The target is a gamma-glutamylcyclotransferase from Alphaproteobacteria, possibly just one domain of it, and the starting design is a helical minibinder of 91 residues. Every structure and binding outcome here is a computational prediction, and none comes from an assay.

Target sequence: MDRLEIVRRAEAYPFDLPEGSYVYGAAPGRSVGLEDRVPVLALGSNAAPSQLARKFPRLDAPIPVSRAVLRDHAVVYSAHFSRYGSLPASLTRLDGALAYVFVTWLTPEQLARMHETEGVGDRYDYEEAALPVTVEDAGRIARVGVYRGRAGPLRISGRPVRIAEIPTIRCPLPALTQPAALRLAHRRLAPEVTFEAFVSGIAGDEGYRREMSARLAELDAAMA

Starting design: MRRRRLRAARIRKSRRIVREYKAVAEEELEEREEDSAEIQALISVLEDLDDNELSKMTLSQILFIIAAVLGDIDNDVLKRAYSRFKRRSRR

Predicted complex (target, then binder):
Amino acid sequence: MDRLEIVRRAEAYPFDLPEGSYVYGAAPGRSVGLEDRVPVLALGSNAAPSQLARKFPRLDAPIPVSRAVLRDHAVVYSAHFSRYGSLPASLTRLDGALAYVFVTWLTPEQLARMHETEGVGDRYDYEEAALPVTVEDAGRIARVGVYRGRAGPLRISGRPVRIAEIPTIRCPLPALTQPAALRLAHRRLAPEVTFEAFVSGIAGDEGYRREMSARLAELDAAMA
Amino acid sequence: MRRRRLRAARIRKSRRIVREYKAVAEEELEEREEDSAEIQALISVLEDLDDNELSKMTLSQILFIIAAVLGDIDNDVLKRAYSRFKRRSRR
Repeated sequence: MDRLEIVRRAEAYPFDLPEGSYVYGAAPGRSVGLEDRVPVLALGSNAAPSQLARKFPRLDAPIPVSRAVLRDHAVVYSAHFSRYGSLPASLTRLDGALAYVFVTWLTPEQLARMHETEGVGDRYDYEEAALPVTVEDAGRIARVGVYRGRAGPLRISGRPVRIAEIPTIRCPLPALTQPAALRLAHRRLAPEVTFEAFVSGIAGDEGYRREMSARLAELDAAMA
Repeated sequence: MRRRRLRAARIRKSRRIVREYKAVAEEELEEREEDSAEIQALISVLEDLDDNELSKMTLSQILFIIAAVLGDIDNDVLKRAYSRFKRRSRR
């Protein structure tokens, strides 16, 4: 990919999120049972068809994706960079907030693959939690899988920054789109290089990505 | 049409449905002799919807959030509000 395409992809996070529920990899109108599947909260890009295509290039079974409302939480930027150069999603508690999110219904094999793609043990940890989520195809569910970011949230003046592309009601946190959040990170970390060089460098070089991620987390903690 | 005009039209349509759902919810709360925490929560949520959030959501997304707050997609408040909205708007 050339530099410009890398930057456009990084800025496009959380990608082509659907309007509502759908079944990834199934013929239109086909229903798929939810039995023997693990519901996993999809806060950011994991509900997007393009991201599921990247993560499951050989799909053995369809993936139901249900729209959901998560109460008392907001979806914020994590203070680290993904392998695509984006600032990915993390979850923060925010009493009274209503976030429009998704749940993917994964087979055990699909869950194991999702763990690999999320960098479980590195950037995220996985747990099953009793979160206040209402899911279109299942109502209120007792437990849902969630990936917890190990880095703290991206902050402005001590406040976590919400992902503006994700609708959230009663969320007074500062809001940035992905392009704006990346430009903020660029200004904080490496204003001496072009924005395009910064983002493409992060996407192309794991060492640079890890250093910039560590510095981002440290700068936000110092400014709190 | 410019994006700005389409966004404004979408926000106006969303505001109309929010007003209808709020009005029906308020009528239902007055008609009841008992409190309903769900209806009160819905009214509060609808009051807190601003243009920024409305510009990000389709009608379907707004209706789903309303249903999720009420905990019952077939709730009479939802049915009455949707019927009233359809009668007053062009399809």

The binder rests its second and third helices on a patch of strands and loops. From helix 2, Ser44 and Asp48 engage the target's Arg170, Val45 and Leu49 lean on its Ile169, and Glu53 pairs with its Arg162. In the connecting loop, Met57 covers the target's Pro167. From helix 3, Ser60 and Gln61 hydrogen-bond to the target's Arg67 and Glu19, while Phe64, Ile65 and Ala68 lie against a surface that includes its Val69, Tyr100 and Thr134.

The first trial is L49A/F64A, and its predicted effect on binding is strongly negative. Leu49 packed against the target's Ile169, which alanine only grazes. Phe64 spread across the target's Arg67, Ala68, Val69 and Glu136, whereas alanine reaches only Arg67. Lost hydrophobic packing is the likely cause, though the two mutations can't be separated.

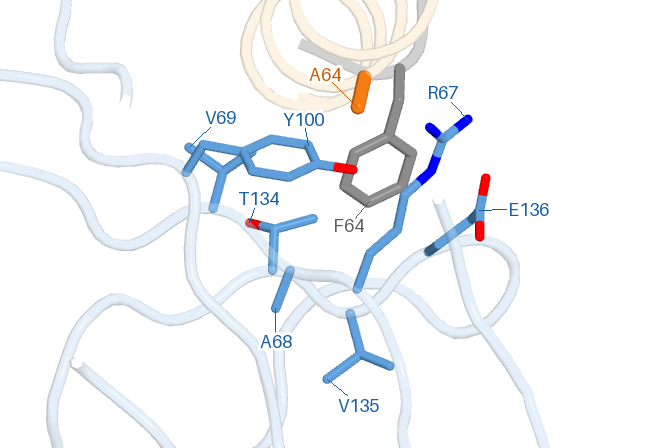
F64A beside the target's Arg67, Val69 and Glu136, with the old side chain gray, the new one orange and target residues blue. Only one of the repeated predictions is pictured each time, with dashes for its possible hydrogen bonds; the text follows the consensus of the predictions, so the two can differ.

With A41M, affinity will probably stay about where it is. Alanine and methionine both merely brush the target's Arg170, so the longer side chain seems to find nothing to grip.

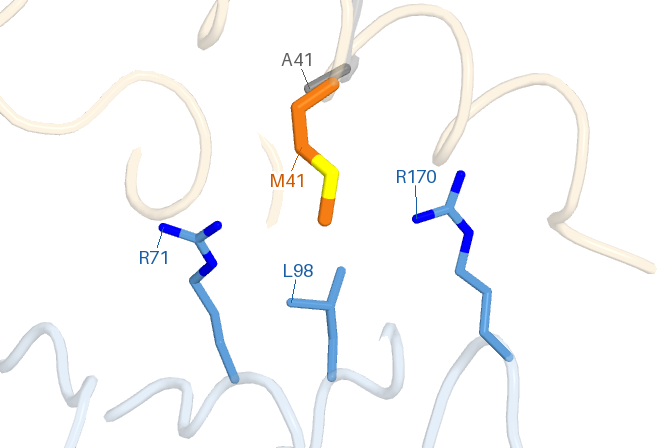
A41M with the target's Arg71, Leu98 and Arg170.

For S44E/S60K, predicted binding deteriorates sharply. The serines hydrogen-bonded to the target's Arg170 and Arg67, respectively. With long, charged side chains in their place, the binder has no reliable modelled position, so there are no new contacts to inspect.

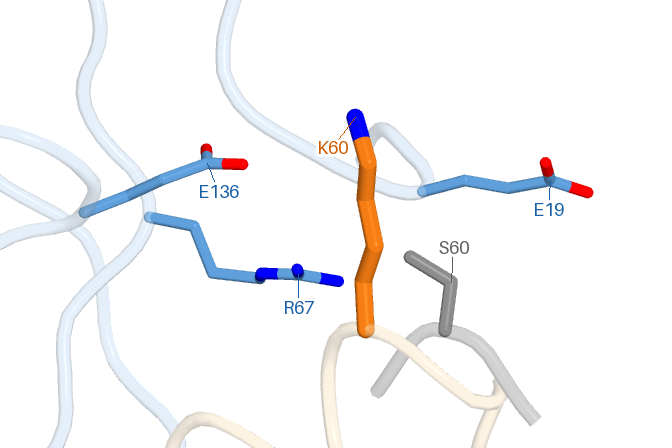
S60K with the target's Glu19, Arg67 and Glu136.

The I65V/A68R interface is likely much worse than that of the best design so far. Ile65 sat against the target's Tyr100 and Ile169, and the binder's Ala68 against Val69 and Thr134. The variant can't be placed with confidence. Arginine may be too bulky for that spot, but this pair doesn't isolate it.

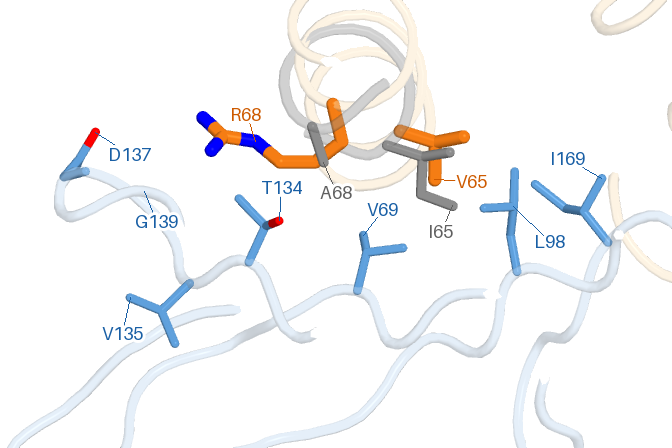
I65V/A68R near the target's Val69, Thr134 and Ile169.

Computed binding for V45P is far weaker. Val45 nestled against the target's Leu98 and Ile169, while proline touches Arg170 instead, and the hydrogen bonds from the binder's Ser44 and Gln61 disappear. Proline lacks the backbone NH a helix relies on, so distortion may compound the lost packing.

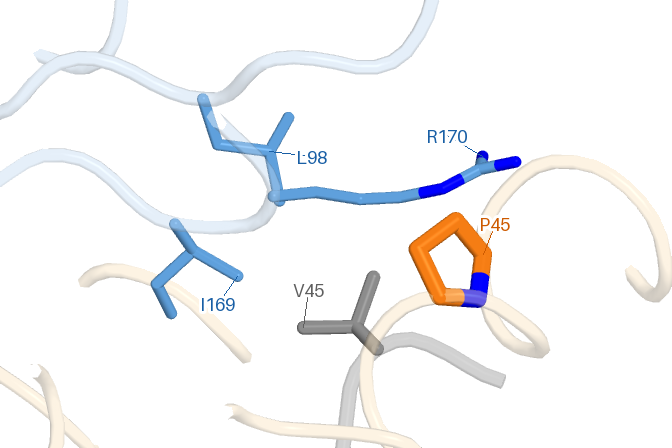
V45P with the target's Leu98, Ile169 and Arg170.

The model suggests that S60K alone leaves affinity far lower, again with no dependable placement. Ser60 held the target's Arg67 through both side chain and backbone, and lysine would plausibly crowd and repel that arginine. This mutation could account for the earlier double's result, leaving the effect of S44E unknown.

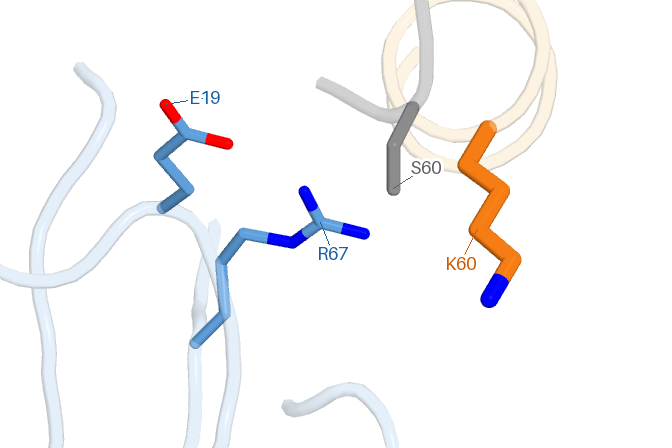
S60K with the target's Glu19 and Arg67.

A68L has a large negative effect on predicted binding. Leucine touches the same target residues as alanine, Val69 and Thr134, so the local contacts don't explain the drop. Its bulk may nudge the binder out of place, as Glu53 also stops packing against the target's Thr168.

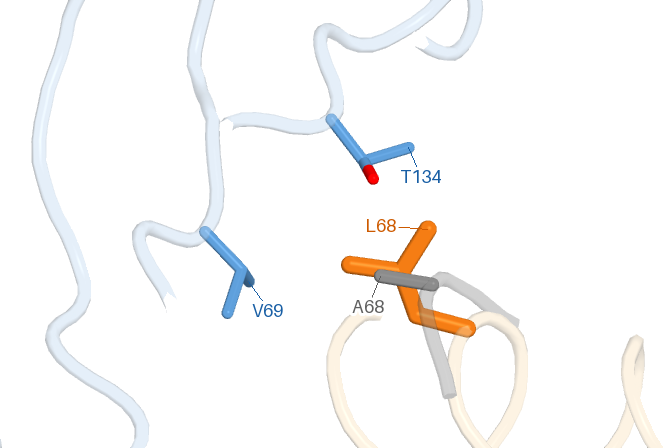
A68L with the target's Val69 and Thr134.

With D48E/F64Q, affinity will probably fall a long way. Asp48 formed a salt bridge with the target's Arg170, and Phe64 covered the strand around its Val69. No convincing bound arrangement emerges. Glutamate keeps the charge while glutamine gives up the ring, which makes F64Q the likelier suspect.

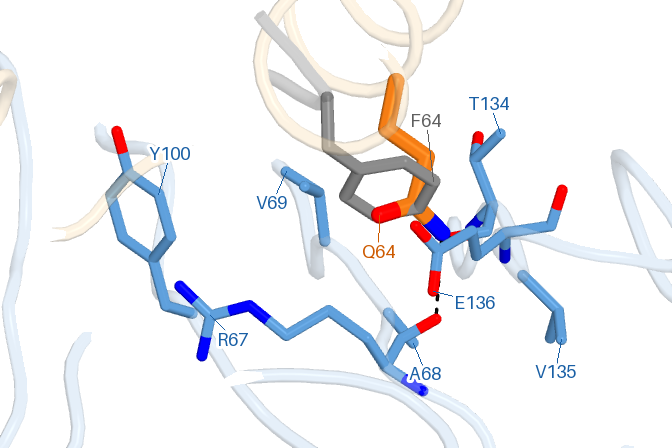
F64Q with the target's Arg67, Ala68, Val69 and Glu136.

Predicted binding drops steeply for V45A/I65V. Ala45 loses the target's Leu98 and Ile169 and only skims Arg170, while Val65 keeps Ile169 but falls short of Tyr100. Trimming both side chains probably leaves this hydrophobic patch underfilled.

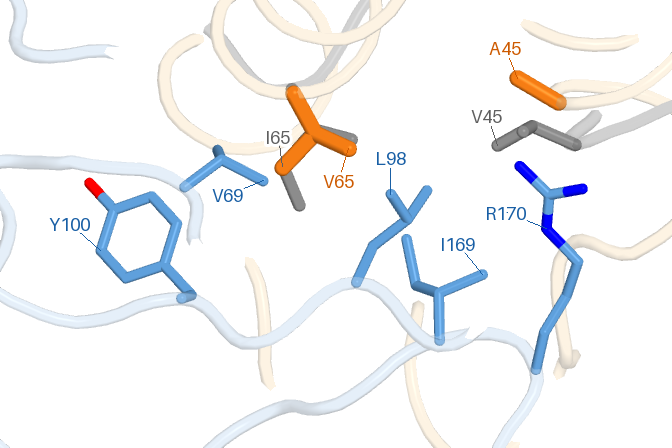
V45A/I65V with the target's Leu98, Tyr100, Ile169 and Arg170.

The E53W/N75S interface is likely much better, and this becomes the best design so far. Glu53 had a salt bridge to the target's Arg162 and a hydrogen bond to the backbone of Thr168. Tryptophan trades these for packing across Arg162, Pro167, Thr168 and Ile169, and a broad ring suits both proline and the flat face of arginine. The binder's Asp48 also swaps its salt bridge with the target's Arg170 for a hydrogen bond to that residue's backbone.

Position 75 makes no lasting contact before or after, so tryptophan is the probable source of the gain, though it isn't tested alone. Both mutations carry forward.

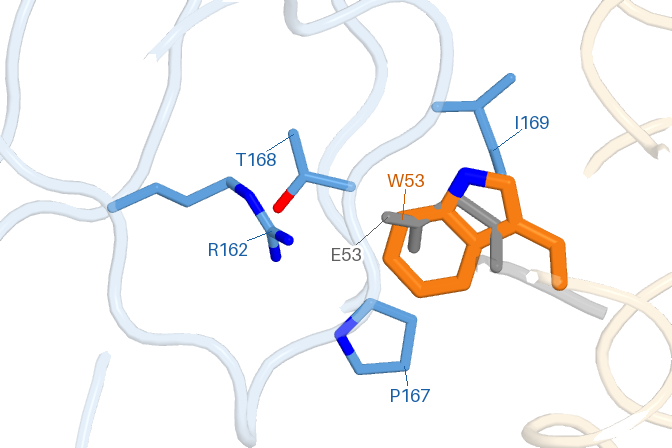
E53W with the target's Arg162, Pro167, Thr168 and Ile169.

M57H/T58N gives much weaker computed binding. Histidine still meets the target's Pro167, as methionine did, but Asn58 loses threonine's by now faint touch on Glu19. The binder's Trp53 also slips off the target's Arg162, hinting that the altered loop disturbs its neighbors.

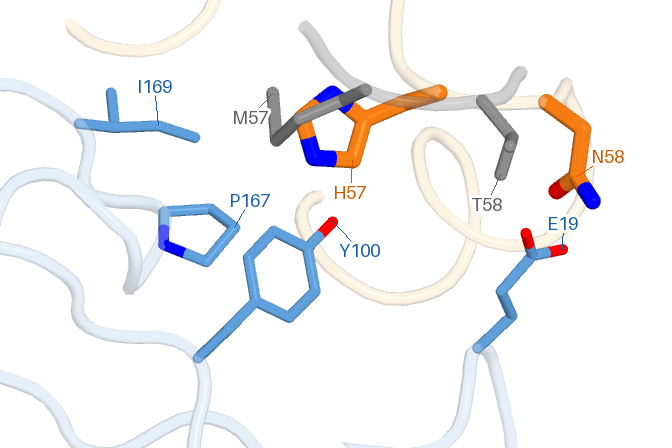
M57H/T58N with the target's Glu19, Tyr100, Pro167 and Ile169.

According to the model, A41G leaves affinity roughly unchanged. Alanine has no firm contact in this design, and glycine only glances off the target's Arg170. As with methionine, the position looks peripheral, and the mutation isn't kept.

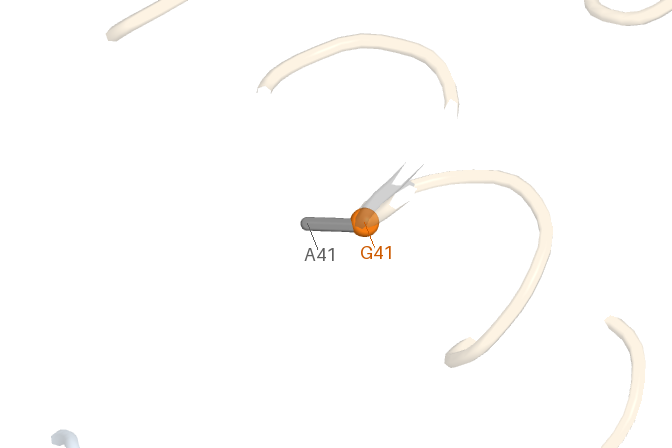
A41G, with no target residue close enough to draw.

The predicted effect of M57Q is heavily negative, and the binder's placement becomes uncertain. Glutamine is close to methionine in size but polar, which suggests that the target's Pro167 favors a greasy partner. That would fit the histidine result too.

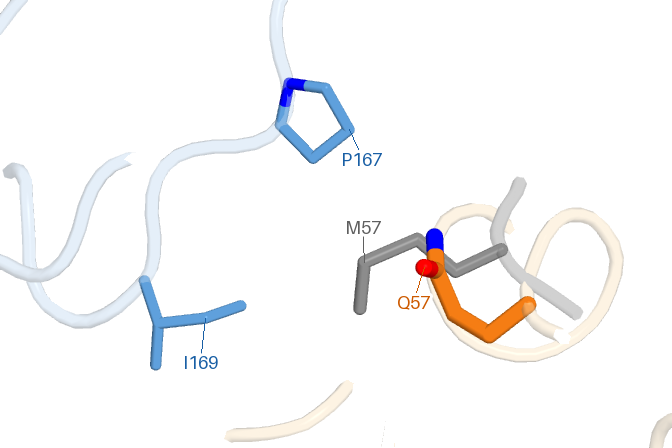
M57Q, laid onto the earlier design's pose, with the target's Pro167 and Ile169.

With G71E, affinity will probably increase. Gly71 made no sustained contact, whereas glutamate reaches the target's Thr134, packing against it and forming a hydrogen bond. Elsewhere, the binder's Met57 gains contact with the target's Tyr100, and Ile65 with Val69. Replacing glycine may also steady helix 3. Added to E53W/N75S, this makes the new best design so far.

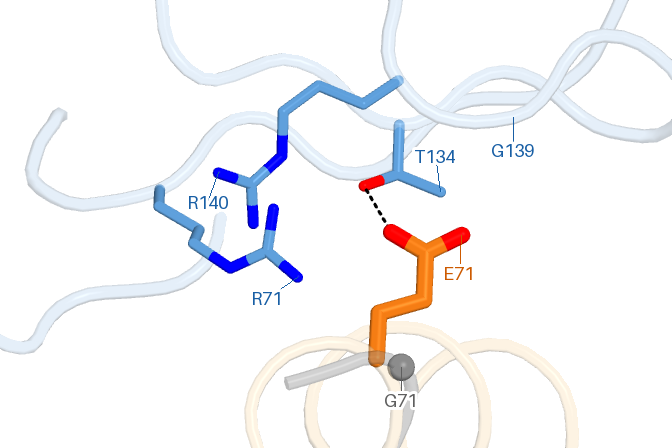
G71E with the target's Arg71, Thr134, Gly139 and Arg140.

Predicted binding holds about level for I65V/A68V, which isn't adopted. Val65 keeps the target's Ile169 but loses Val69 and Tyr100, and Val68 retains alanine's contacts. The binder's Glu71 loses its hydrogen bond to the target's Thr134. Growth at one position may offset shrinkage at the other, and evidently neither valine is ruled out.

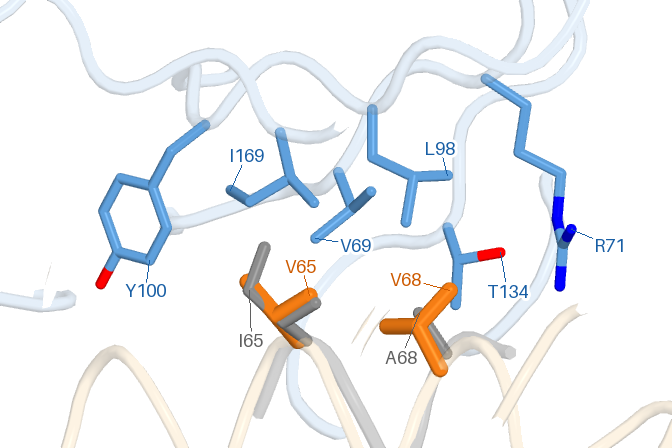
I65V/A68V with the target's Val69, Tyr100, Thr134 and Ile169.

The R90L interface is likely on a par with that of the best design so far, so the arginine stays. This position in helix 4 has no regular contact with the target as either residue.

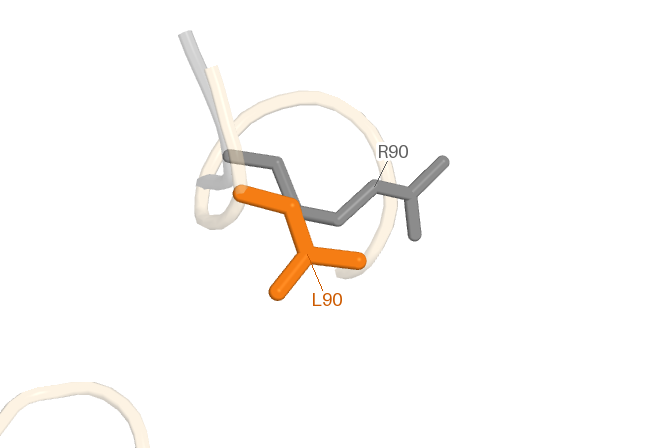
R90L, with no target residue near enough to show.

F64D is computed to bind far more weakly. Aspartate gains a salt bridge with the target's Arg67, but gives up the ring's packing and sits near the like charge of Glu136. Together with the alanine and glutamine variants, this suggests that broad nonpolar coverage matters more here than a charge pair.

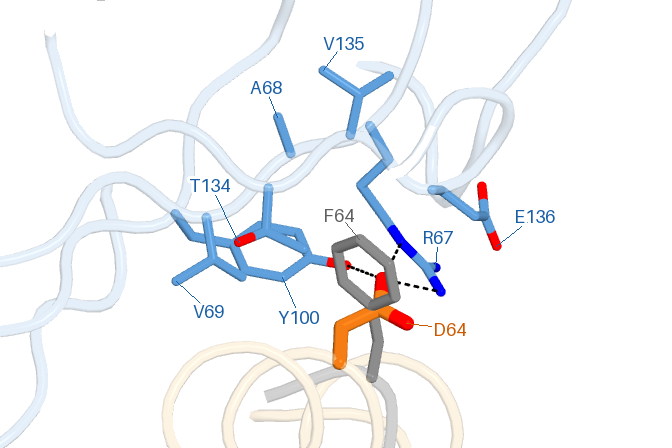
F64D with the target's Arg67, Ala68, Val69 and Glu136.

Finally, the model suggests that L49G/A68G leaves affinity much lower, with no trustworthy bound position. Leu49 packed against the target's Ile169, and the binder's Ala68 against Val69 and Thr134. Glycine removes those side chains and may loosen both helices.

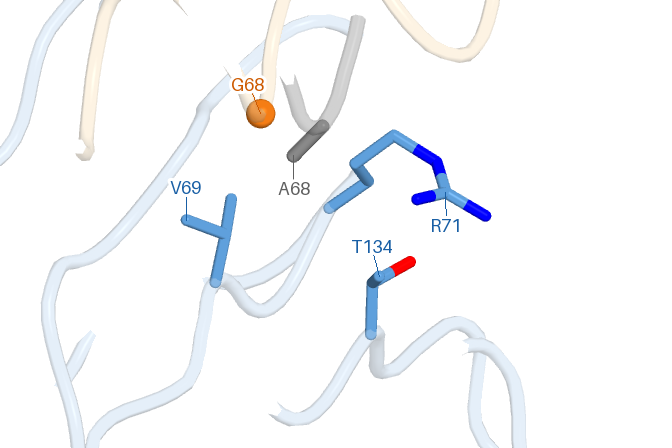
A68G with the target's Val69, Arg71 and Thr134.

The best design overall carries E53W/G71E/N75S. It is predicted to bind far better than the starting design, with a confidently modelled interface.

Final design: MRRRRLRAARIRKSRRIVREYKAVAEEELEEREEDSAEIQALISVLEDLDDNWLSKMTLSQILFIIAAVLEDIDSDVLKRAYSRFKRRSRR

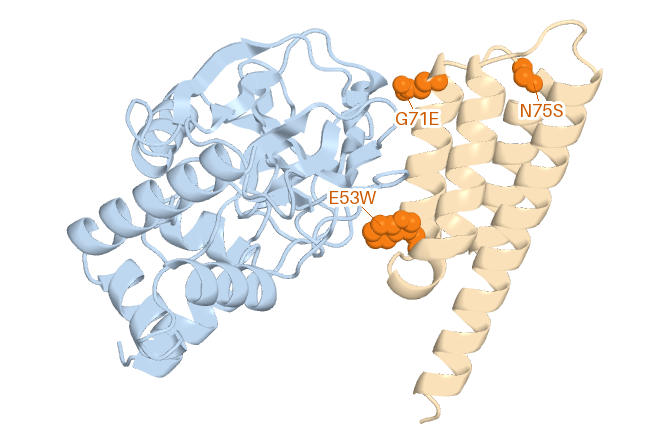
The final complex, with the target pale blue, the binder pale orange and side chains that differ from the start as orange spheres.

For this target, the predictions favor a well-filled hydrophobic center. That means phenylalanine at binder position 64 over the target's Arg67 to Val69, tryptophan at 53 across its Arg162 and Pro167 to Ile169, and methionine at 57 against its Pro167. Aliphatic side chains at binder positions 45, 49 and 65 cover the target's Leu98, Tyr100 and Ile169, while position 68 suits something compact: alanine, or valine when paired with Val65.

Around that center, the favored design has serine at 60 for the target's Arg67 and glutamate at 71 for its Thr134. It also keeps Ser44 and Asp48 by the target's Arg170, Thr58 and Gln61 by its Glu19, and Asp72 by its Arg71 and Arg140, though none of these is tested alone. Binder positions 41 and 90 seem to matter little. The predictions argue against polar replacements at 57 or 64, lysine at 60, proline at 45, bulky side chains at 68, and paring back the hydrophobic center without filling the space.